# Sequence Changes in a Minibinder Against an HD Domain-Containing Protein

The target is an HD domain-containing protein, and the binder is a 73-residue minibinder.

Target sequence: MDKDYILKIFPEIDEIKNRDLSEGVIRAWLLGIEMGGWKEIEDIPFTLLIPTEKSLIEHTRSVTQMAMAIARVKKELNWDYIVAGGLVHDVGKLLEYEWRDGKFMKSLYGRLVRHPVSGYHLCLQAGLPLEIAHIVVAHSEEGEKVSRSPEAIVIHHCDFTDFEIEKVRV

Starting binder sequence: MSLLQRFKADLKNMPDEQNRRDFARFALANYEALVEAKNGGPVEDDDMDPSDLDDVSPEDIREFLTAAREAMQ

The predicted pose of the binder on its target:
Amino acid sequence: MDKDYILKIFPEIDEIKNRDLSEGVIRAWLLGIEMGGWKEIEDIPFTLLIPTEKSLIEHTRSVTQMAMAIARVKKELNWDYIVAGGLVHDVGKLLEYEWRDGKFMKSLYGRLVRHPVSGYHLCLQAGLPLEIAHIVVAHSEEGEKVSRSPEAIVIHHCDFTDFEIEKVRV
Amino acid sequence: MSLLQRFKADLKNMPDEQNRRDFARFALANYEALVEAKNGGPVEDDDMDPSDLDDVSPEDIREFLTAAREAMQ
């Protein structure tokens, strides 16, 4: 899996105006794929908490597209932070999950280092700015310990909206 | 690679001291949330499962906590 593959699965990357941010998003996903030892990622579930067929990739795109719709209305939001933040908010699941014994499950690492925390590390290692790493670490309940930026607020609510809609459907 | 080896490698790959301290602080906050949930406290929705701690050895937990606390110095 290479840069062209990431661009294919996430067409929203083309909506990022700052090239350094779009390259950082691609690097974060490629680093997570390498560190997680994934040969393919399209079947990775977005959550293990409910019986869903929705993939990590589908969830990532859904959250990003919802956040983009909000940013079209609330123009004070940083567009690039919304798109980049949405695309990388769950990238730590590449370290949190593993394929073992014919099923997806929590990795040993993921049992103590959940995806908001490992995703924070992946974003900084990929050269993404602290504003993006903040969105990632702050998008879940760990973020209740820090003051969320406006963009982190949006990603947090879009993420929970996508999860809660799927939860009532399954 | 073991849990401790990966966590130590992640700390080492963050040369900026403040970013390393913040990563360690977030890791500790995550662990504390899991312990609260396991002890009957609230379960945060976003993919948190308090039973995840059941399969981590006490030695691995102790070494994780030691590494995180040292990195916060």

Every structure and every effect described here was computed, and no laboratory binding measurement stands behind any of them.

## 1. Phe26Ser + Asp55Trp

The first round changed two binder positions. Phe26, in the second helix, lay against the target's Val117, Tyr120 and Val137. Asp55, in the third helix, rested on the target's Arg111 and formed a salt bridge with it.

Together, the substitutions were predicted to be strongly damaging, and the starting design remained the baseline. Ser26 kept contact only with Val117, while Trp55 still covered Arg111 but could no longer pair with its charge. The likely cause is the loss of nonpolar surface at one site and of a negative charge at the other, though the round cannot say which mattered more.

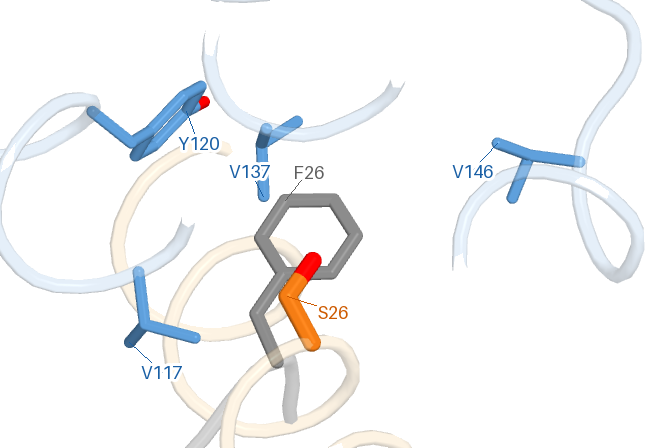
Close-up of Phe26Ser, with the old side chain in gray, the new one in orange and the target's Val117, Tyr120, Val137 and Val146 in blue. The close-ups each come from a single predicted structure, whose polar contacts are dashed; the discussion ignores those that don't recur across predictions.

## 2. Asp10Glu + Phe26Tyr + Asn30Gly + Glu44Lys

Four binder residues changed at once. Asp10, in the first helix, hydrogen-bonded to the target's Tyr109 and touched His121, to which its backbone also bonded. Phe26 filled the site described above. Asn30, further along the second helix, had a side-chain hydrogen bond to the backbone of Leu112 and contact with Arg114. Glu44, in a loop, sat against the target's Glu141, a residue of the same charge.

This combination was predicted to be advantageous, and all four substitutions entered the baseline. Glu10 kept both hydrogen bonds and added contact with Tyr109. Tyr26 touched Tyr120, Val137 and Val146, but no longer Val117. Gly30 lost the hydrogen bond and only grazed Arg114 and Glu142. Lys44 formed a salt bridge with Glu144, and its backbone bonded to Glu141. A positive charge plausibly suits this acidic patch better than a negative one, but the gain cannot be assigned to any single change.

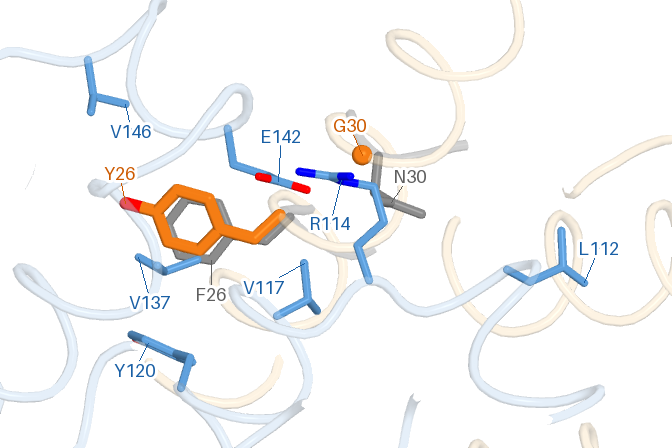
Close-up of Phe26Tyr and Asn30Gly with the target's Leu112, Arg114, Val117, Tyr120, Val137, Glu142 and Val146.

## 3. Leu3Val + Ala27Val + Tyr31Arg + Met48Glu

In the baseline, the binder's Leu3 lay against the target's Tyr109 and Leu112, and Tyr31 also covered Leu112. Ala27 made only slight contact with Val117. Met48, in a loop, touched Arg114 and Glu141.

The set was predicted to be strongly damaging, so none of it was carried forward. The model could not place this variant on the target with confidence, which leaves no new contacts to describe. Putting charged side chains in place of Tyr31 and Met48 may have weakened nonpolar contact, but the four effects cannot be separated.

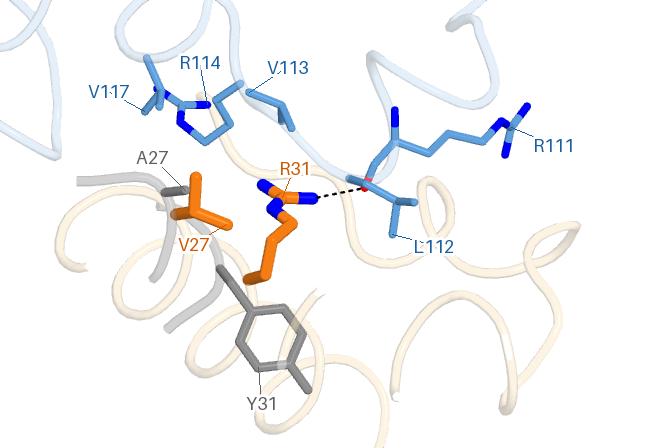
Close-up of Tyr31Arg and Ala27Val with the target's Arg111, Leu112, Val113, Arg114 and Val117.

## 4. Tyr26Phe + Leu34Phe + Met48Glu + Leu53Phe

This round returned position 26 to phenylalanine and tried Met48Glu again in different company. Tyr26 was in contact with the target's Tyr120, Val137 and Val146, and Met48 with Arg114 and Glu141. Leu34, late in the second helix, touched Arg114. Leu53, in the third helix, only brushed Arg111 and Leu112.

Again the prediction was strongly damaging, and the baseline stood. Once more the binder had no reliable placement, so the contacts offer no explanation. Met48Glu was common to this round and the previous one, which makes it suspect without proving it responsible.

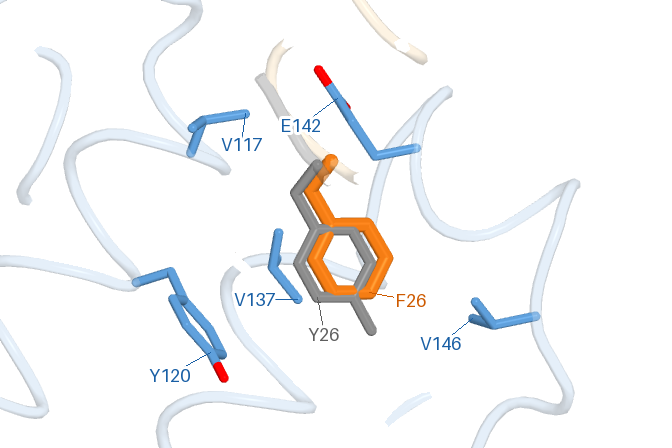
Close-up of Tyr26Phe with the target's Val117, Tyr120, Val137, Glu142 and Val146.

## 5. Asn19Asp + Tyr26Ala

Asn19, in the binder's second helix, rested on the target's Leu124. Tyr26, on the same helix, held its contacts with Tyr120, Val137 and Val146.

The pair was predicted to be damaging, though less severely than the two sets before it, and the baseline was unchanged. Asp19 stayed against Leu124, whereas Ala26 reached only Val117. The small alanine probably left too little side chain to cover the site, although the contribution of Asn19Asp was not tested separately.

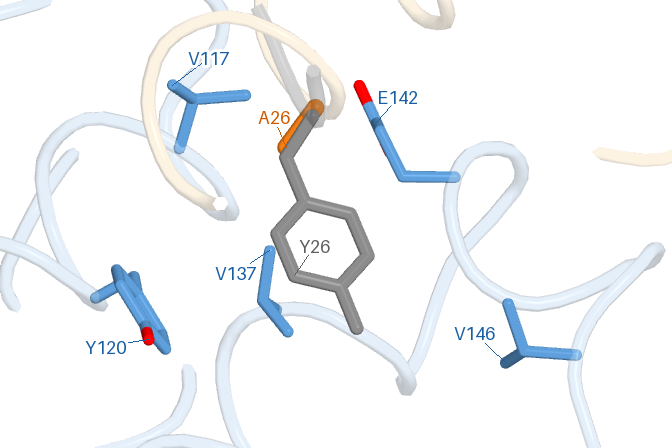
Close-up of Tyr26Ala with the target's Val117, Tyr120, Val137, Glu142 and Val146.

## 6. Pro15Thr + Tyr26Val + Lys44Ile + Asp46Pro

Pro15, in a binder loop, grazed the target's Gln125. Tyr26 had its three established contacts, and Lys44 had its salt bridge with Glu144. Asp46, two residues on, touched Phe163 and paired with Lys167, but also lay near the like-charged Glu164.

Taken together, these substitutions were predicted to be neutral, and they were not adopted. Thr15 had no steady contact with the target. Val26 covered Val117, Tyr120 and Val137. Ile44 gave up the salt bridge but touched Glu144 and Phe160, and its backbone still bonded to Glu141. Pro46 rested on Phe160 and Phe163. New nonpolar contacts may have offset the lost charge pairs, so a neutral total could hide opposing effects.

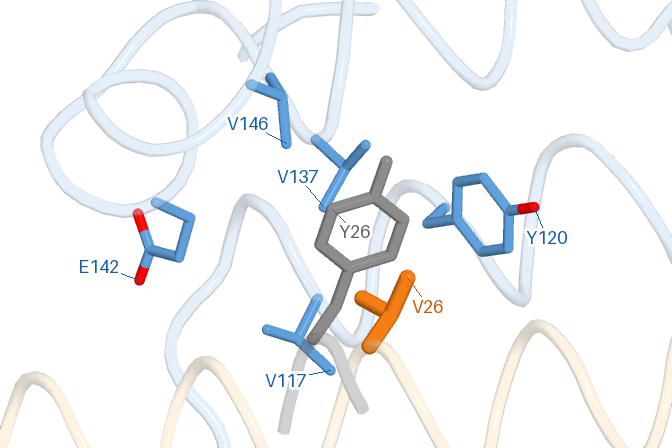
Close-up of Tyr26Val with the target's Val117, Tyr120, Val137, Glu142 and Val146.

## 7. Glu10Val + Asp22Trp + Phe23Ile + Tyr31Val

Glu10 hydrogen-bonded to the target's Tyr109 and also met His121. Asp22 scarcely reached Tyr120. Its neighbor Phe23 lay across Val117, Tyr120 and His121, while Tyr31 covered Leu112.

The outcome was predicted to be strongly damaging, and the baseline was retained. Val10 touched only His121 and lost both hydrogen bonds. Trp22 gained contact with Tyr120, Ile23 lost Val117, and Val31 remained against Leu112. Replacing two aromatic side chains with smaller aliphatic ones probably reduced nonpolar coverage, but no one substitution can be blamed.

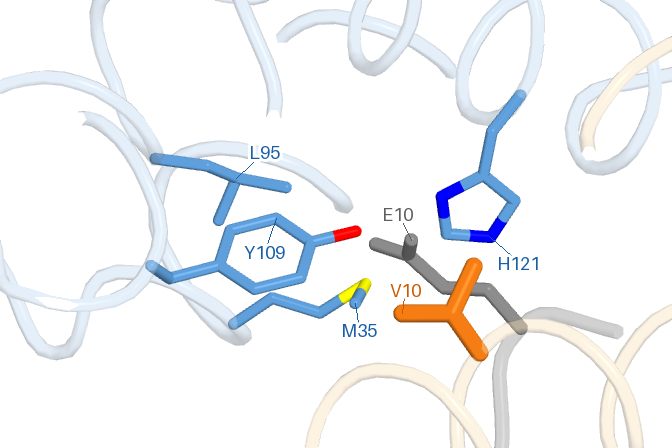
Close-up of Glu10Val with the target's Met35, Leu95, Tyr109 and His121.

## 8. Arg6Gln

A single substitution was made in the binder's first helix. The Arg6 side chain hydrogen-bonded to the backbone of the target's Met35 and lay against Tyr109.

Arg6Gln was predicted to be neutral, and arginine stayed in the baseline. Gln6 merely skimmed Met35, with neither the hydrogen bond nor the contact with Tyr109. Because this change was made alone, it suggests that those interactions contributed little to the predicted binding.

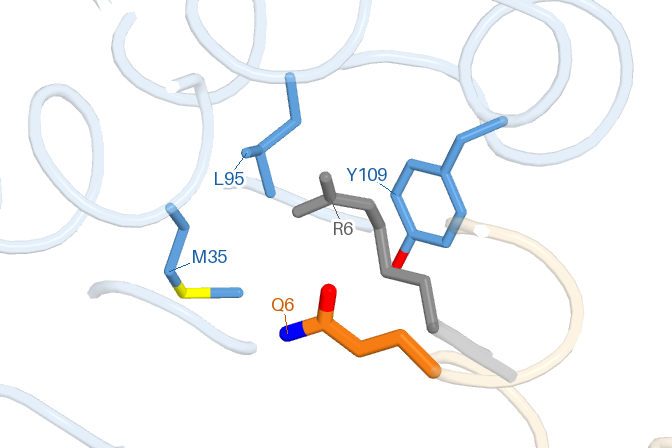
Close-up of Arg6Gln with the target's Met35, Leu95 and Tyr109.

## 9. Glu10Phe

Position 10 was now tested by itself. Glu10 combined a hydrogen bond to the target's Tyr109 with contact against Tyr109 and His121, and its backbone bonded to His121.

The exchange of a charged side chain for an aromatic one was predicted to be neutral, so glutamate was kept. Phe10 lost the hydrogen bond to Tyr109 but touched Met35, Leu95, Tyr109 and His121, and the backbone bond to His121 survived. Broader nonpolar contact may have compensated for the lost polar interaction.

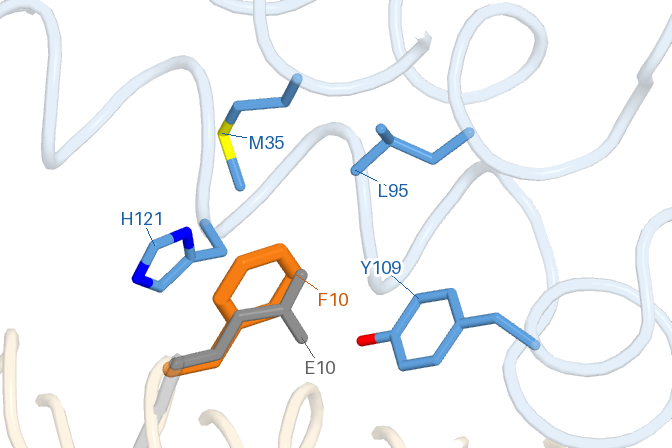
Close-up of Glu10Phe with the target's Met35, Leu95, Tyr109 and His121.

## 10. Met14Leu + Asp55Glu

Met14, in the loop after the binder's first helix, rested on the target's His121. Asp55 touched Arg111 and formed a salt bridge with it.

This pair was predicted to be advantageous, and both substitutions joined the baseline. Leu14 kept His121 and added Leu124. Glu55 still lay against Arg111 without the salt bridge, but the binder's nearby Asp52 now made one to the same residue. The added nonpolar contact at Leu124 is a plausible source of benefit, although the two substitutions were never separated.

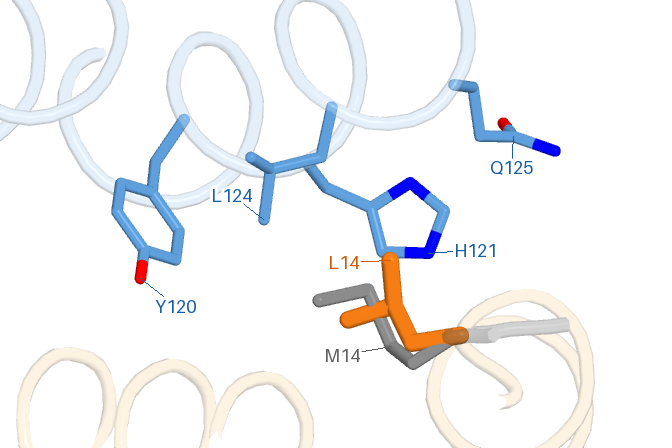
Close-up of Met14Leu with the target's Tyr120, His121, Leu124 and Gln125.

## 11. Ala33Asp

Ala33, on the binder's second helix, just grazed the target's Glu141.

Placing an acid there was predicted to be damaging, and alanine was retained. Asp33 formed a salt bridge with the target's Lys145 but also came close to Glu141, which carries the same charge. Elsewhere, the backbone hydrogen bond from Lys44 to Glu141 disappeared. Repulsion from Glu141 may have outweighed the new salt bridge.

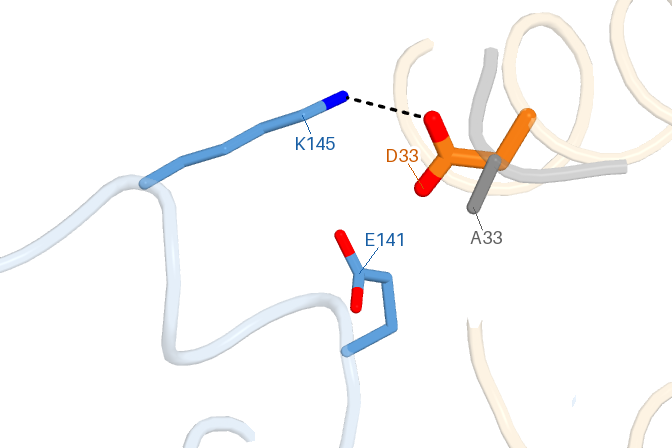
Close-up of Ala33Asp with the target's Glu141 and Lys145.

## 12. Leu53Phe

Leu53 had appeared earlier only within a larger set. In the baseline, it made marginal contact with the target's Leu112.

On its own, Leu53Phe was predicted to be damaging, and the baseline kept leucine. Phe53 rested more fully on Leu112, yet the salt bridge from Asp52 to Arg111 and the backbone hydrogen bond from Lys44 to Glu141 were both lost. The larger side chain may have disturbed contacts around it, at a cost greater than its own gain.

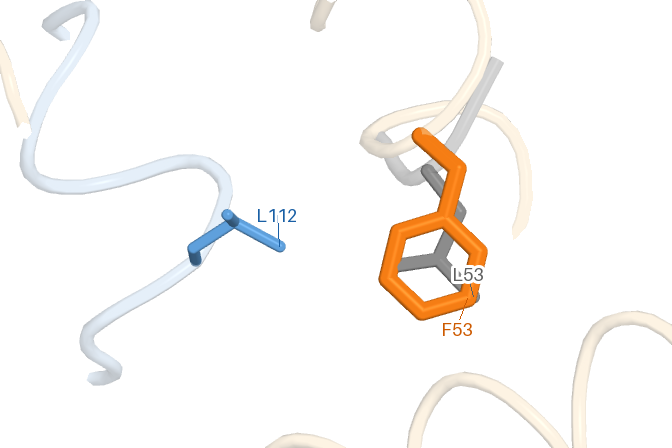
Close-up of Leu53Phe with the target's Leu112.

## 13. Phe7Ile

Phe7, in the binder's first helix, lay against the target's Tyr109.

Its replacement was predicted to be damaging, leaving the baseline as it was. Ile7 only skimmed Tyr109. The smaller, non-aromatic side chain probably covered that tyrosine less well.

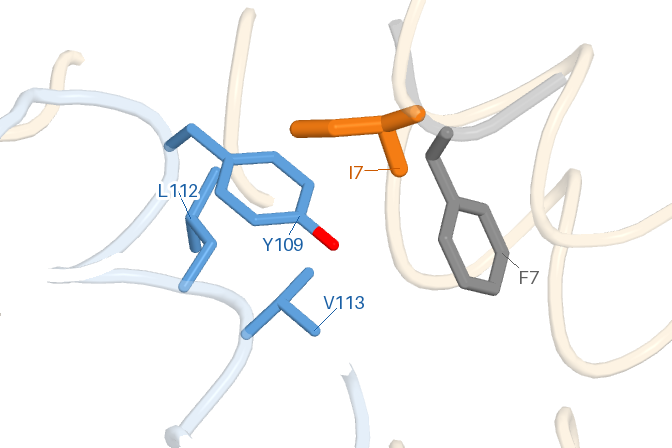
Close-up of Phe7Ile with the target's Tyr109, Leu112 and Val113.

## 14. Leu14Lys + Leu53Phe + Glu55Lys + Phe64Tyr

Leu14 touched the target's His121 and Leu124, and Glu55 lay against Arg111. Leu53 grazed Leu112, which was also covered by Phe64 from the binder's last helix.

The four substitutions were predicted to be strongly damaging, and none was kept. Lys14 hydrogen-bonded to His121 but lost its nonpolar contacts. Phe53 and Tyr64 both touched Leu112, with Tyr64 also reaching Val113. Lys55 remained beside Arg111, where two positive charges would be expected to repel. Leu53Phe had already been unfavorable alone; the other three shares remain unknown.

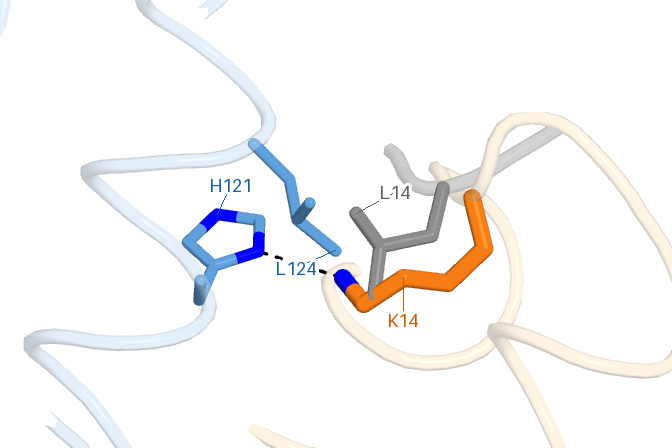
Close-up of Leu14Lys with the target's His121 and Leu124.

## 15. Tyr26Phe + Ala33Asp

Here Ala33Asp was repeated alongside a return to phenylalanine at position 26. Tyr26 now rested on the target's Tyr120 and Val137, and Ala33 still grazed Glu141.

The pair was predicted to be damaging, and the baseline did not move. Phe26 regained Val117 while keeping Tyr120 and Val137. Asp33 again paired with Lys145, and the backbone bond from Lys44 to Glu141 was again lost. Aspartate's negative charge probably remained a poor match for this acidic region, and the extra contact from Phe26 did not bring the design up to the baseline.

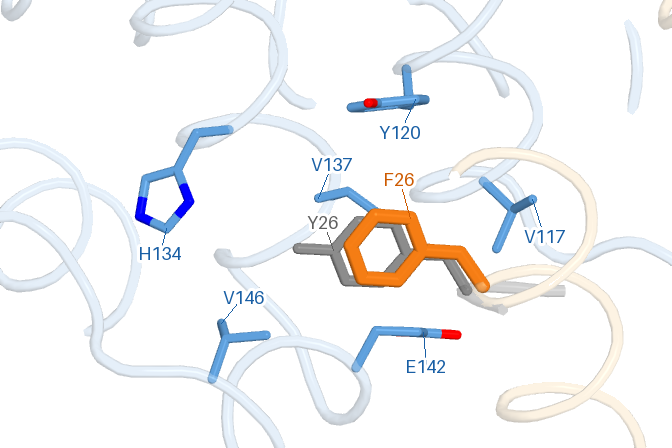
Close-up of Tyr26Phe with the target's Val117, Tyr120, His134, Val137, Glu142 and Val146.

## 16. Asp46Pro

Previously tried only in company, this loop substitution was now made alone. Asp46 touched the target's Phe163 and sat near Asp159, another negative charge.

Asp46Pro was predicted to be advantageous and entered the baseline. Pro46 lay against both Phe160 and Phe163. The binder's Leu34 also gained contact with Leu112, and Asp47 with Phe163. Removing a negative charge near Asp159 while adding nonpolar contact with two phenylalanines offers a reasonable explanation.

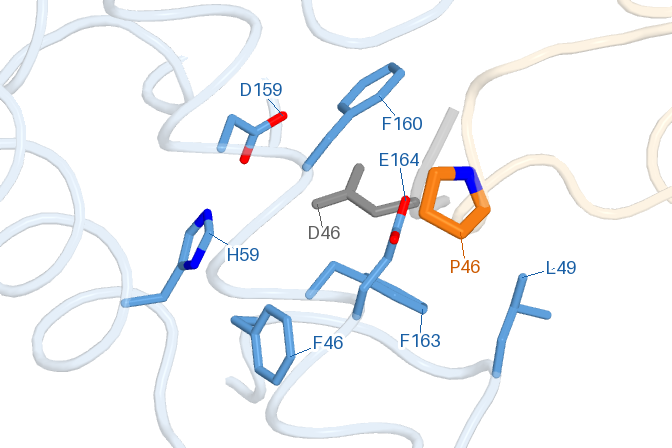
Close-up of Asp46Pro with the target's Phe46, Leu49, His59, Asp159, Phe160, Phe163 and Glu164.

## The final design

The design from the last round was the overall best, predicted to be strongly advantageous relative to the start. It carried Asp10Glu, Met14Leu, Phe26Tyr, Asn30Gly, Glu44Lys, Asp46Pro and Asp55Glu.

Final binder sequence: MSLLQRFKAELKNLPDEQNRRDFARYALAGYEALVEAKNGGPVKDPDMDPSDLDEVSPEDIREFLTAAREAMQ

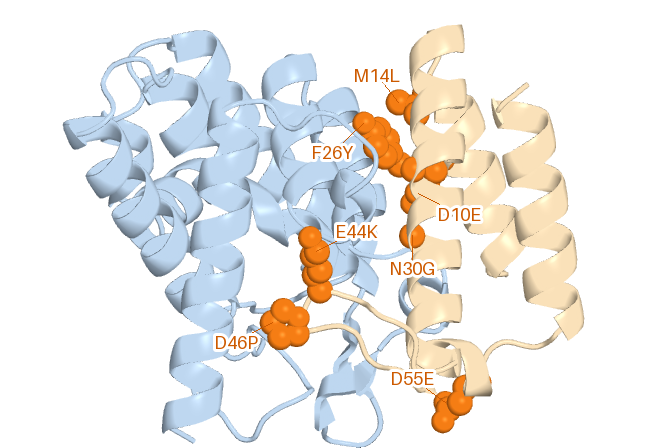
The whole final complex, with the target in pale blue, the binder in pale orange and the side chains that differ from the start as orange spheres.

## What this target wants from a binder

The predictions favored a nonpolar core with charges matched around it. In the final model, binder residues Leu3, Tyr31, Leu34 and Phe64 gathered around the target's Leu112, while Phe23 covered Val117, Tyr120 and His121. Phe7 was best left aromatic against Tyr109. Position 26 appeared to need a side chain with reach: tyrosine served in the best designs, and valine appeared in a neutral set, whereas serine and alanine appeared only in losing ones. Leucine at position 14 was favored, though only as part of a pair.

At the edges, charge deserved attention. Lys44 suited the target's Glu141 and Glu144, and Asp52 paired with Lys106 and Arg111. Proline at position 46 had the clearest support, since it was advantageous alone. Positions 6 and 10 were more forgiving: Arg6Gln and Glu10Phe were each neutral.

The predictions advised against aspartate at position 33 and phenylalanine at position 53. Glutamate at position 48 and lysine at positions 14 and 55 also warrant caution, but they failed only in combination, so their individual costs remain uncertain.